The target is the single-stranded DNA-binding protein of an Actinomycetota bacterium, possibly just one domain of it.

Target sequence: MANKGNQYKNRVELAGRVSGEPSEKTLPSGDVVAEFRLVIDRDDREGVDTLDVAVWKAQLRKRALSLEAEEWIGIKGVLRRRFWKGSTGIASRWQVEAREIERI

Starting nanobody, numbered sequentially along the chain: QVQLVESGGGLVQAGGSLRLSCTASGRTFDIKAMAWFRQAPGKEREFLATVRVSDGRTYYMDSVKGRFTISRDKGKNTVYLQMDSLKPEDTAVYYCTARTEERPGVKYWGQGTQVTVSS

Computed backbone of the complex, before any changes:
């Protein structure tokens, strides 16, 4: 089904390996987020991309926390820039906000 | 420990269909999922679809969802990729993969089978 409601698009599809251990934290707002990194090989040069992934929905957080390092997963989501107040001013970073996570 | 052999590749006209198969041998009881990837010349290796052995649940990248179907034969350690409505952009070497419980994060790979879609 085609989405015709707007002209904006923000969609990320990734396949890669989990790096390190996923973790969960409760923010000052009371919101809970699970976070981990995804490693993606590069075909255009040596090395890899490492991408920060954030997971907000409770069911998906459970899946994220069950992941082990080096597991291959597929992710569908959106790219978000998160801002917060750091020790020296406003800080930010880009994260992939996952909407789907599947072991592949 | 696990060996994978793909078959079914070849030349097909755009709009056509092709069915790939992949048979696993070796320590196949440890296999938790089988998947298909592809790689076109000069491009990144691309995940397409996976099937979980325990319950047959499937997962697809949106680029192939609706055109490709992954399935497996419970009795034969064989996974299939039915490819319909093929486009020249689907031309690639197609690889079968498997992951096991024994070595999390390790993928076993087949040698690949060439699919060529002519316009």
């Amino acid at each position: 089904m085609a989405n015709k409601g707007n002209q904006y698009k923000n969609r990320v599809e990734l396949a890669g390996r989990v790096s390190g251990e996923p973790s969960e934290k409760t923010l000052p707002s009371g919101d809970v987020v699970a976070e981990f990194r995804l490693v993606i090989d590069r075909d255009d040069r040596e090395g890899v991309d490492t991408l920060d992934v954030a997971v907000w929905k409770a069911q998906l957080r459970k899946r994220a926390l069950s992941l082990e390092a080096e597991e291959w997963i597929g992710i569908k989501g959106v790219l978000r820039r998160r801002f917060w107040k750091g020790s020296t001013g406003i800080a930010s970073r880009w994260q992939v906000e996952a909407r789907e996570i599947e072991r592949i | 420990q696990v060996q994978l052999v793909e078959s079914g590749g070849g030349l097909v006209q755009a709009g056509g269909s092709l069915r790939l198969s992949c048979t696993a041998s070796g320590r196949t009881f440890d296999i938790k999922a089988m998947a298909w990837f592809r790689q076109a010349p000069g491009k990144e290796r691309e995940f397409l679809a996976t099937v979980r052995v325990s319950d047959g649940r499937t997962y697809y990248m949106d680029s192939v969802k609706g055109r490709f179907t992954i399935s497996r034969d419970k009795g034969k350690n064989t996974v299939y990729l039915q490819m319909d409505s093929l486009k020249p952009e689907d031309t690639a070497v197609y690889y079968c993969t498997a992951r096991t419980e024994e070595r999390p994060g390790v993928k076993y790979w087949g040698q690949g089978t060439q699919v060529t879609v002519s316009s």

All structures and binding outcomes here were predicted by a model, and none was measured in an experiment.

## Round 1: G105→D

The substitution G105→D, in the binder's CDR3, left the predicted ranking about where it was. Glycine had only grazed the target's E70 and W72. Aspartate placed a negative charge near the target's E68, also negative, and the binder's R99 lost its hydrogen bond to the backbone of target I104. Neither change looked favorable, yet they carried no clear cost. The starting sequence remained the working design.

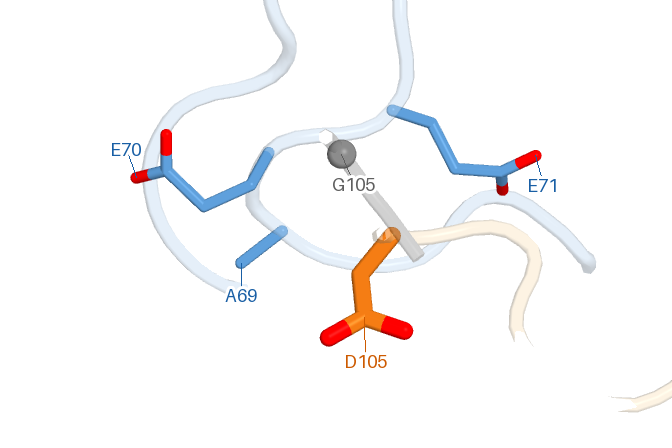
G105→D beside target A69, E70 and E71, with the old side chain in gray, the new one in orange and the target's residues in blue. The close-ups each come from a single predicted structure, whose polar contacts are dashed; some don't hold up in repeat predictions, and the text doesn't count them.

## Round 2: R99→Y

With R99→Y, also in CDR3, the design came out far behind in the prediction. Arginine had rested against I104, the last residue of the target chain, and hydrogen-bonded to its backbone. The tyrosine variant could not be placed on the target with confidence. A rigid ring may fit poorly where a flexible side chain had reached the backbone, so arginine stayed.

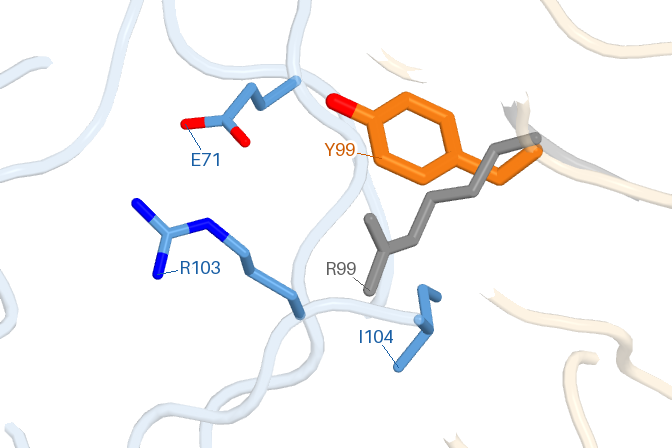
R99→Y laid onto the earlier design's pose, near target E71, R103 and I104.

## Round 3: G105→K

G105→K ranked higher than the working design. Where glycine had hardly met the target, lysine lay against E68, in a target loop, and formed a salt bridge with it. The binder's R99 lost its backbone hydrogen bond, as it had with aspartate. The gain plausibly came from a side chain long enough to make real contact, with a charge suited to this acidic patch. The variant became the working design.

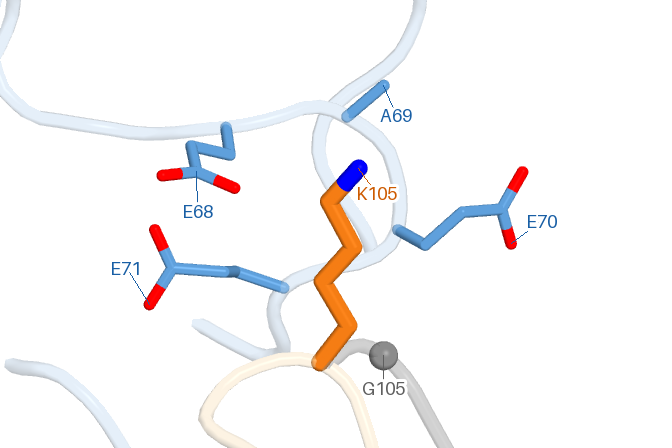
G105→K with target E68, A69, E70 and E71.

## Round 4: A35→I

The CDR1 substitution A35→I ranked far lower and was dropped. Alanine had made only glancing contact with the target's I104, and with isoleucine the model found no reliable binding arrangement. A larger hydrophobic residue can fill a gap beside another, but here the branched side chain may have crowded the target or the neighboring binder residues.

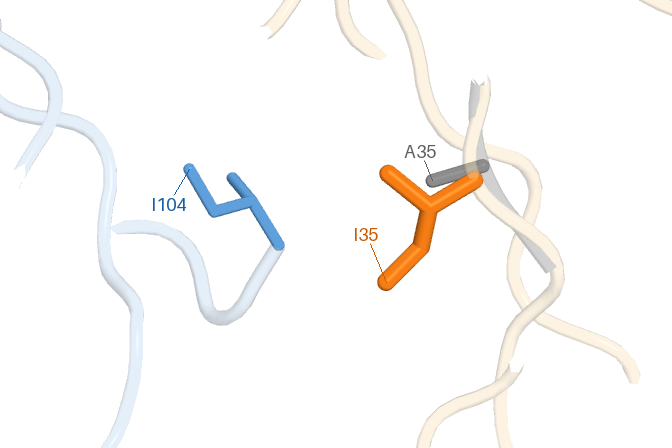
A35→I laid onto the earlier design's pose, next to target I104.

## Round 5: Y59→D

Y59→D, in CDR2, put the design far behind in the prediction. Tyrosine had lain across the target's strand residues G74, K76 and E102 and reached I104. Because glycine has no side chain, it can leave room for a flat ring to settle against a sheet. Aspartate, which gave no dependable pose, probably covered too little of this surface and would have brought its charge near E102.

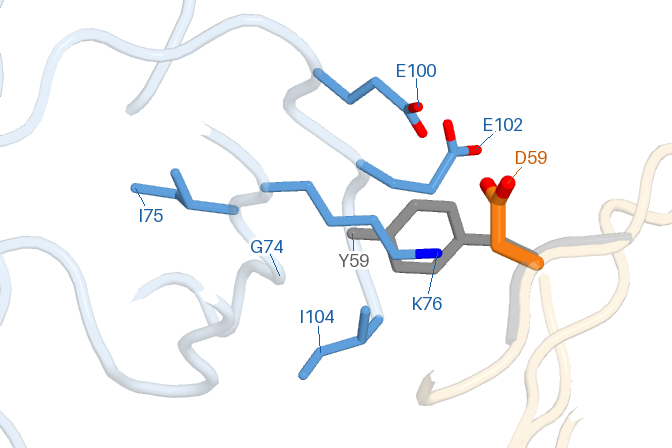
Y59→D laid onto the earlier design's pose, with target G74, K76, E100, E102 and I104.

## Round 6: Y59→N

Y59→N also ranked far below the working design, and its placement on the target was uncertain. Asparagine is about the size of aspartate but neutral, so charge repulsion alone could not explain both results. Losing the ring's contact with the target's G74, K76, E102 and I104 was the likelier common cause.

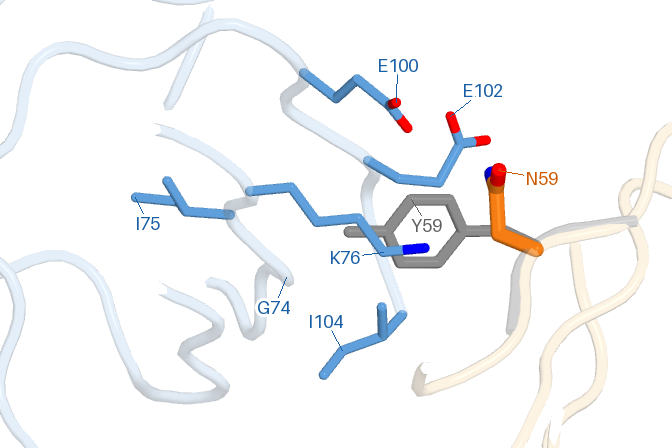
Y59→N laid onto the earlier design's pose, over target G74, K76, E102 and I104.

## Round 7: Y59→E

The prediction placed Y59→E far behind. Glutamate reaches farther than aspartate and could in principle pair with the target's K76, but no credible complex emerged. The target's E100 and E102 lie close by, and a narrow acidic side chain was presumably a poor replacement for tyrosine's broad face.

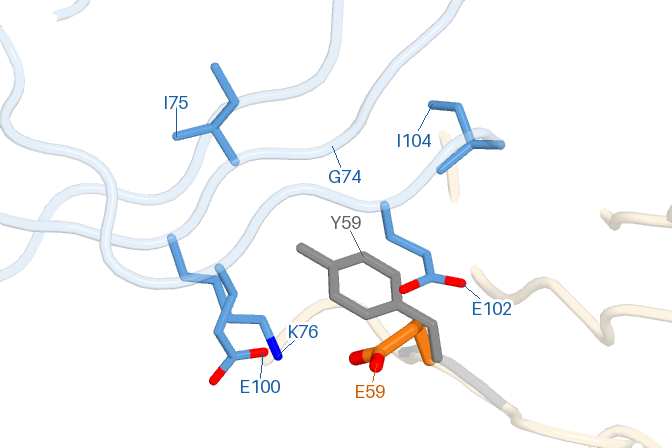
Y59→E laid onto the earlier design's pose, near target K76, E100 and E102.

## Round 8: Y59→S

After Y59→S, the design ranked far lower. Serine retains a hydroxyl group, but holds it close to the backbone and lacks the ring that had covered the target's G74 and its neighbors. The model could not settle on a pose, suggesting that a hydroxyl alone did not supply what tyrosine had.

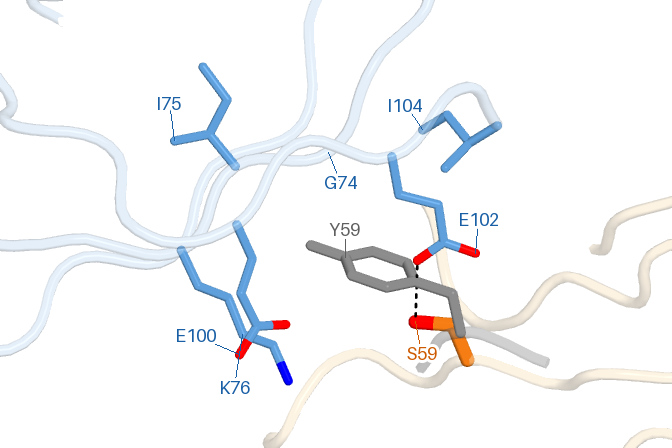
Y59→S with target G74, K76, E102 and I104.

## Round 9: Y59→R

Y59→R came out well behind the working design in the prediction, a large drop. Arginine is long and could complement the target's E100 or E102, although it would also approach the positive K76. No trustworthy pose replaced the one with tyrosine's contacts. Size and hydrogen-bonding ability were apparently not enough on this patch of mixed charge.

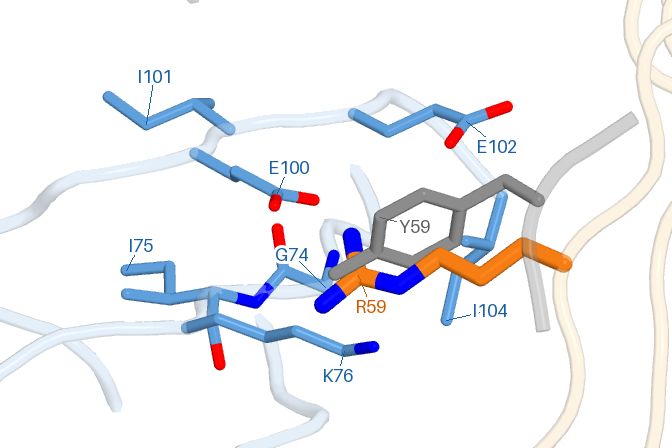
Y59→R among target G74, K76, E100, E102 and I104.

## Round 10: Y59→K

With Y59→K, the ranking fell a long way, again without a well-defined complex. Lysine's flexible chain likely could not reproduce the flat contact tyrosine made from the target's G74 to I104. Acidic, basic and small neutral replacements had all fared alike, which pointed to shape more than charge. The working design still held Y59.

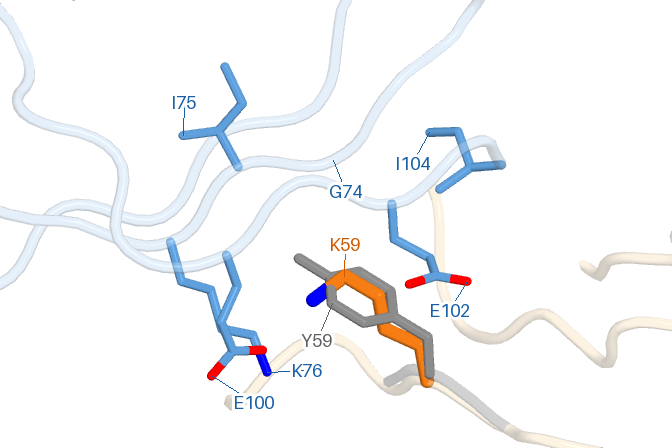
Y59→K laid onto the earlier design's pose, beside target G74, K76, E102 and I104.

## Round 11: Y59→W

Y59→W came out ahead in the prediction. Tryptophan preserved tyrosine's contacts with the target's G74, K76, E102 and I104 and added a hydrogen bond to E100. Its indole ring offers both a broad aromatic face and an NH donor, so it probably satisfied the need for a flat surface while engaging the acidic edge of the patch. W59 joined K105 in the working design.

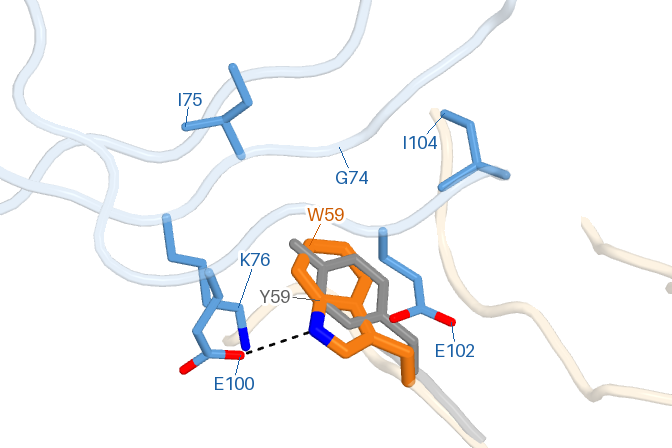
Y59→W with target G74, K76, E100, E102 and I104.

## Round 12: K107→H

The CDR3 substitution K107→H ranked about level with the working design. Like lysine, histidine leaned on the target's W72 and hydrogen-bonded to the backbone of I104.

Elsewhere, the binder's R99 recovered its hydrogen bond to that backbone, and the binder's R103 formed a salt bridge with target E68. Binder K105 traded its packing on E68 for packing on E70, while W59 lost touch with I104. These shifts may have offset one another, and K107 was retained.

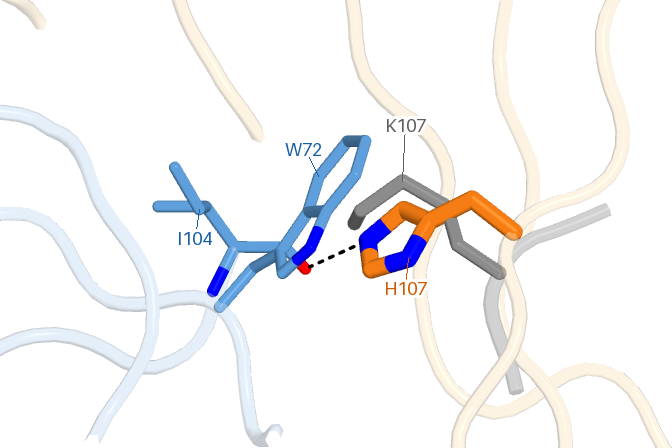
K107→H beside target W72 and I104.

## Round 13: R57→F

R57→F, in CDR2, made no clear difference to the ranking. Arginine had formed a salt bridge with the target's E102 but also sat near the like-charged R63, on a target helix. Phenylalanine gave up both interactions and simply rested against E102. Removing an attraction together with a repulsion may have been an even exchange. The working design kept R57.

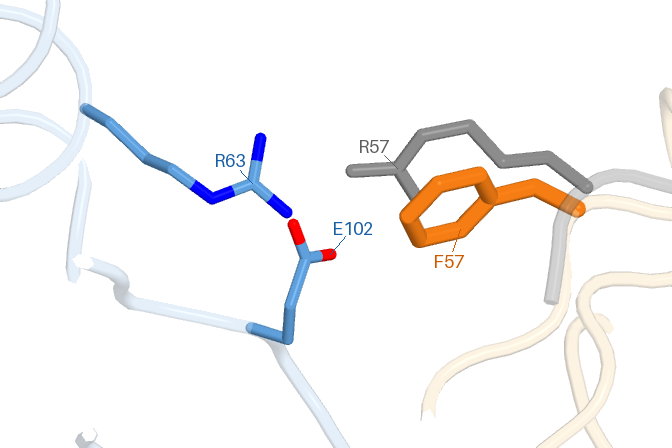
R57→F with target R63 and E102.

## Round 14: K105→Y

K105→Y came out roughly even in the prediction. Lysine's packing and salt bridge with the target's E68 gave way to tyrosine lying against W72, and the binder shifted on the target.

The binder's R99 now touched W72 and hydrogen-bonded to the I104 backbone, and its R45 met target D43. Meanwhile, binder framework residues F37, E44 and F47 lost their packing on target W72, D43 and I104, respectively. Position 105 thus seemed able to contribute without a positive charge, given another surface to lean on. With no net gain, lysine stayed.

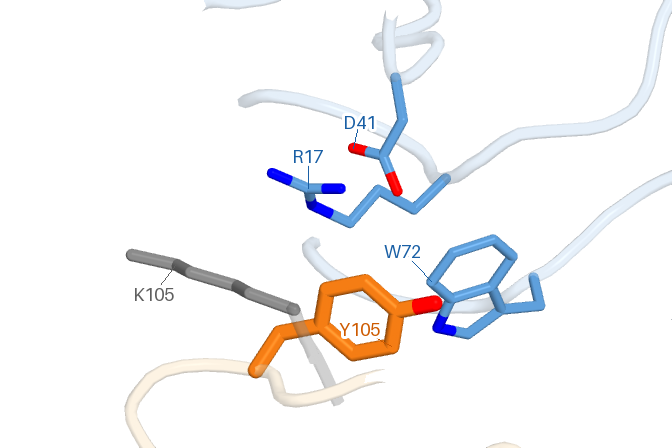
K105→Y with the old binder laid onto the new pose, showing target R17, D41 and W72.

## Round 15: P104→N

The design ranked lower with P104→N in CDR3, and the substitution was set aside. Proline had only brushed the target's E71, and asparagine made no lasting contact. The pose moved, however: binder R52 met target I104 and binder R99 met W72, while F37, E44 and F47 lost the same contacts as in round 14.

That earlier variant had held its rank, so these losses alone did not explain the decline. Proline restricts the backbone and may have helped shape the loop.

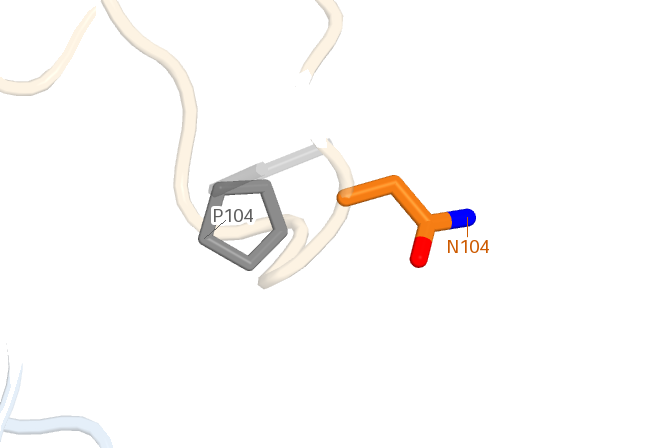
P104→N with the old binder laid onto the new pose and no target residue close enough to be drawn.

## Round 16: R99→N

R99→N moved the design ahead in the prediction. In the working design, arginine had lain against the target's R103 and no longer hydrogen-bonded to I104. Asparagine restored that backbone bond. Nearby, the binder's own R103 gained a salt bridge with target E68, while K105 exchanged its salt bridge with E68 for a backbone hydrogen bond.

Similar gains had appeared in round 12 without lifting the rank, so they were probably only part of the reason. A compact, neutral amide may fit beside the target's R103 more easily than arginine or the bulky tyrosine of round 2. N99 entered the working design.

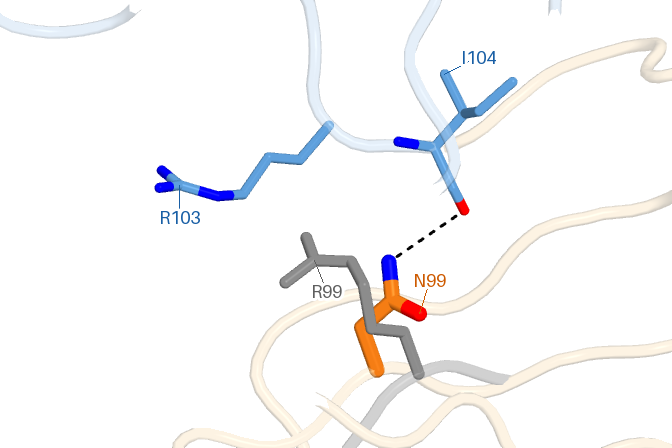
R99→N next to target R103 and I104.

## Round 17: W59→Y

The reversion W59→Y ranked lower than the working design. Tyrosine still covered the target's G74, K76, E102 and I104, but the hydrogen bond to E100 disappeared, and the binder's R52 came near the like-charged target R63. This agreed with round 11: either ring supported the pose, and tryptophan's larger face and extra bond likely gave it the edge. W59 remained.

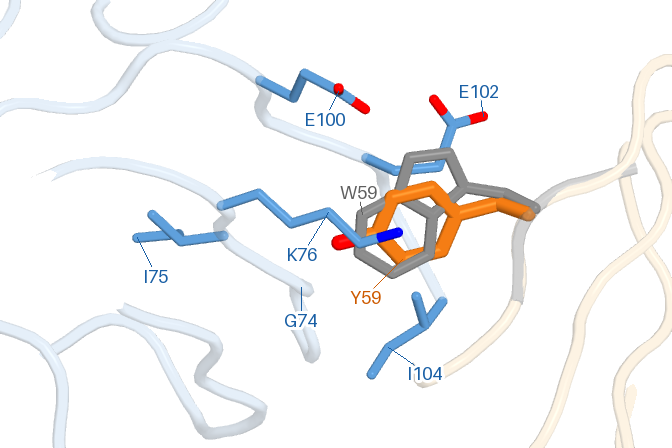
W59→Y with target G74, K76, E100, E102 and I104.

## Round 18: T50→E

T50→E, in CDR2, fell far behind in the prediction. Threonine had lightly touched the target's E102, R103 and I104, and the glutamate variant had no convincing pose. A longer, charged side chain may have been hard to accommodate beside the acidic E102 and the hydrophobic I104. Threonine was kept.

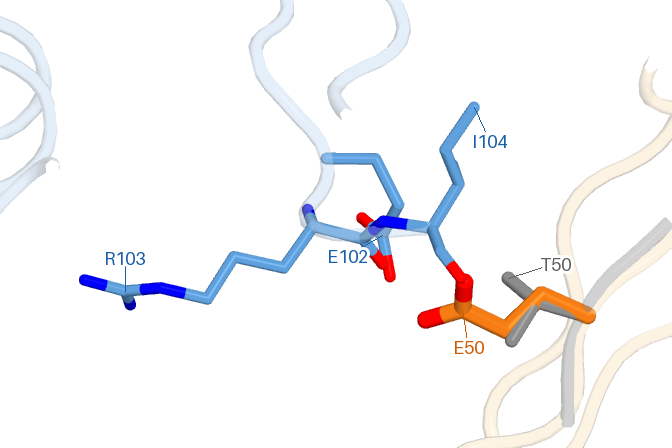
T50→E laid onto the earlier design's pose, near target E102, R103 and I104.

## The final design

The best design, reached in round 16, carried Y59→W, R99→N and G105→K. It ranked far higher than the starting nanobody, and its predicted interface was moderately confident.

Final sequence: QVQLVESGGGLVQAGGSLRLSCTASGRTFDIKAMAWFRQAPGKEREFLATVRVSDGRTWYMDSVKGRFTISRDKGKNTVYLQMDSLKPEDTAVYYCTANTEERPKVKYWGQGTQVTVSS

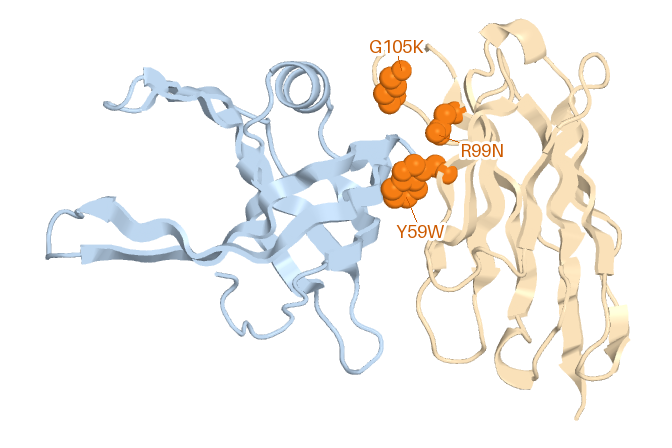
The whole final complex, with the target in pale blue, the binder in pale orange and the side chains that differ from the start as orange spheres.

## What the target wants from a binder

The predictions favor a broad aromatic side chain at binder position 59, covering the target's G74, K76, E102 and I104. Tryptophan, which also bonded to E100, ranked above tyrosine, and every nonaromatic residue tried ranked far lower.

Around the target's terminal I104, they favor compact residues and hydrogen bonds to the backbone. Asparagine did best of those tried at binder position 99, and lysine or histidine at 107 could bond to that backbone while resting on target W72. At binder position 105, they favor a side chain large enough to reach the target: lysine at E68, or equally tyrosine at W72 in a shifted pose. Position 57 accepted arginine or phenylalanine beside target E102.

The binder's framework also carried part of the modelled interface, though it was never varied. F37 and F47 lay on the hydrophobic surface of target W72, I104 and A15. Binder residues 60 to 62 engaged target E13, A15 and K76, and binder K43 and E44 met target D43.

The predictions argue against removing the ring at binder position 59, replacing the loop proline at 104 with asparagine, or placing isoleucine at 35, glutamate at 50 or tyrosine at 99. Light contact near the target's I104 should not be taken to mean that there is room for a larger side chain.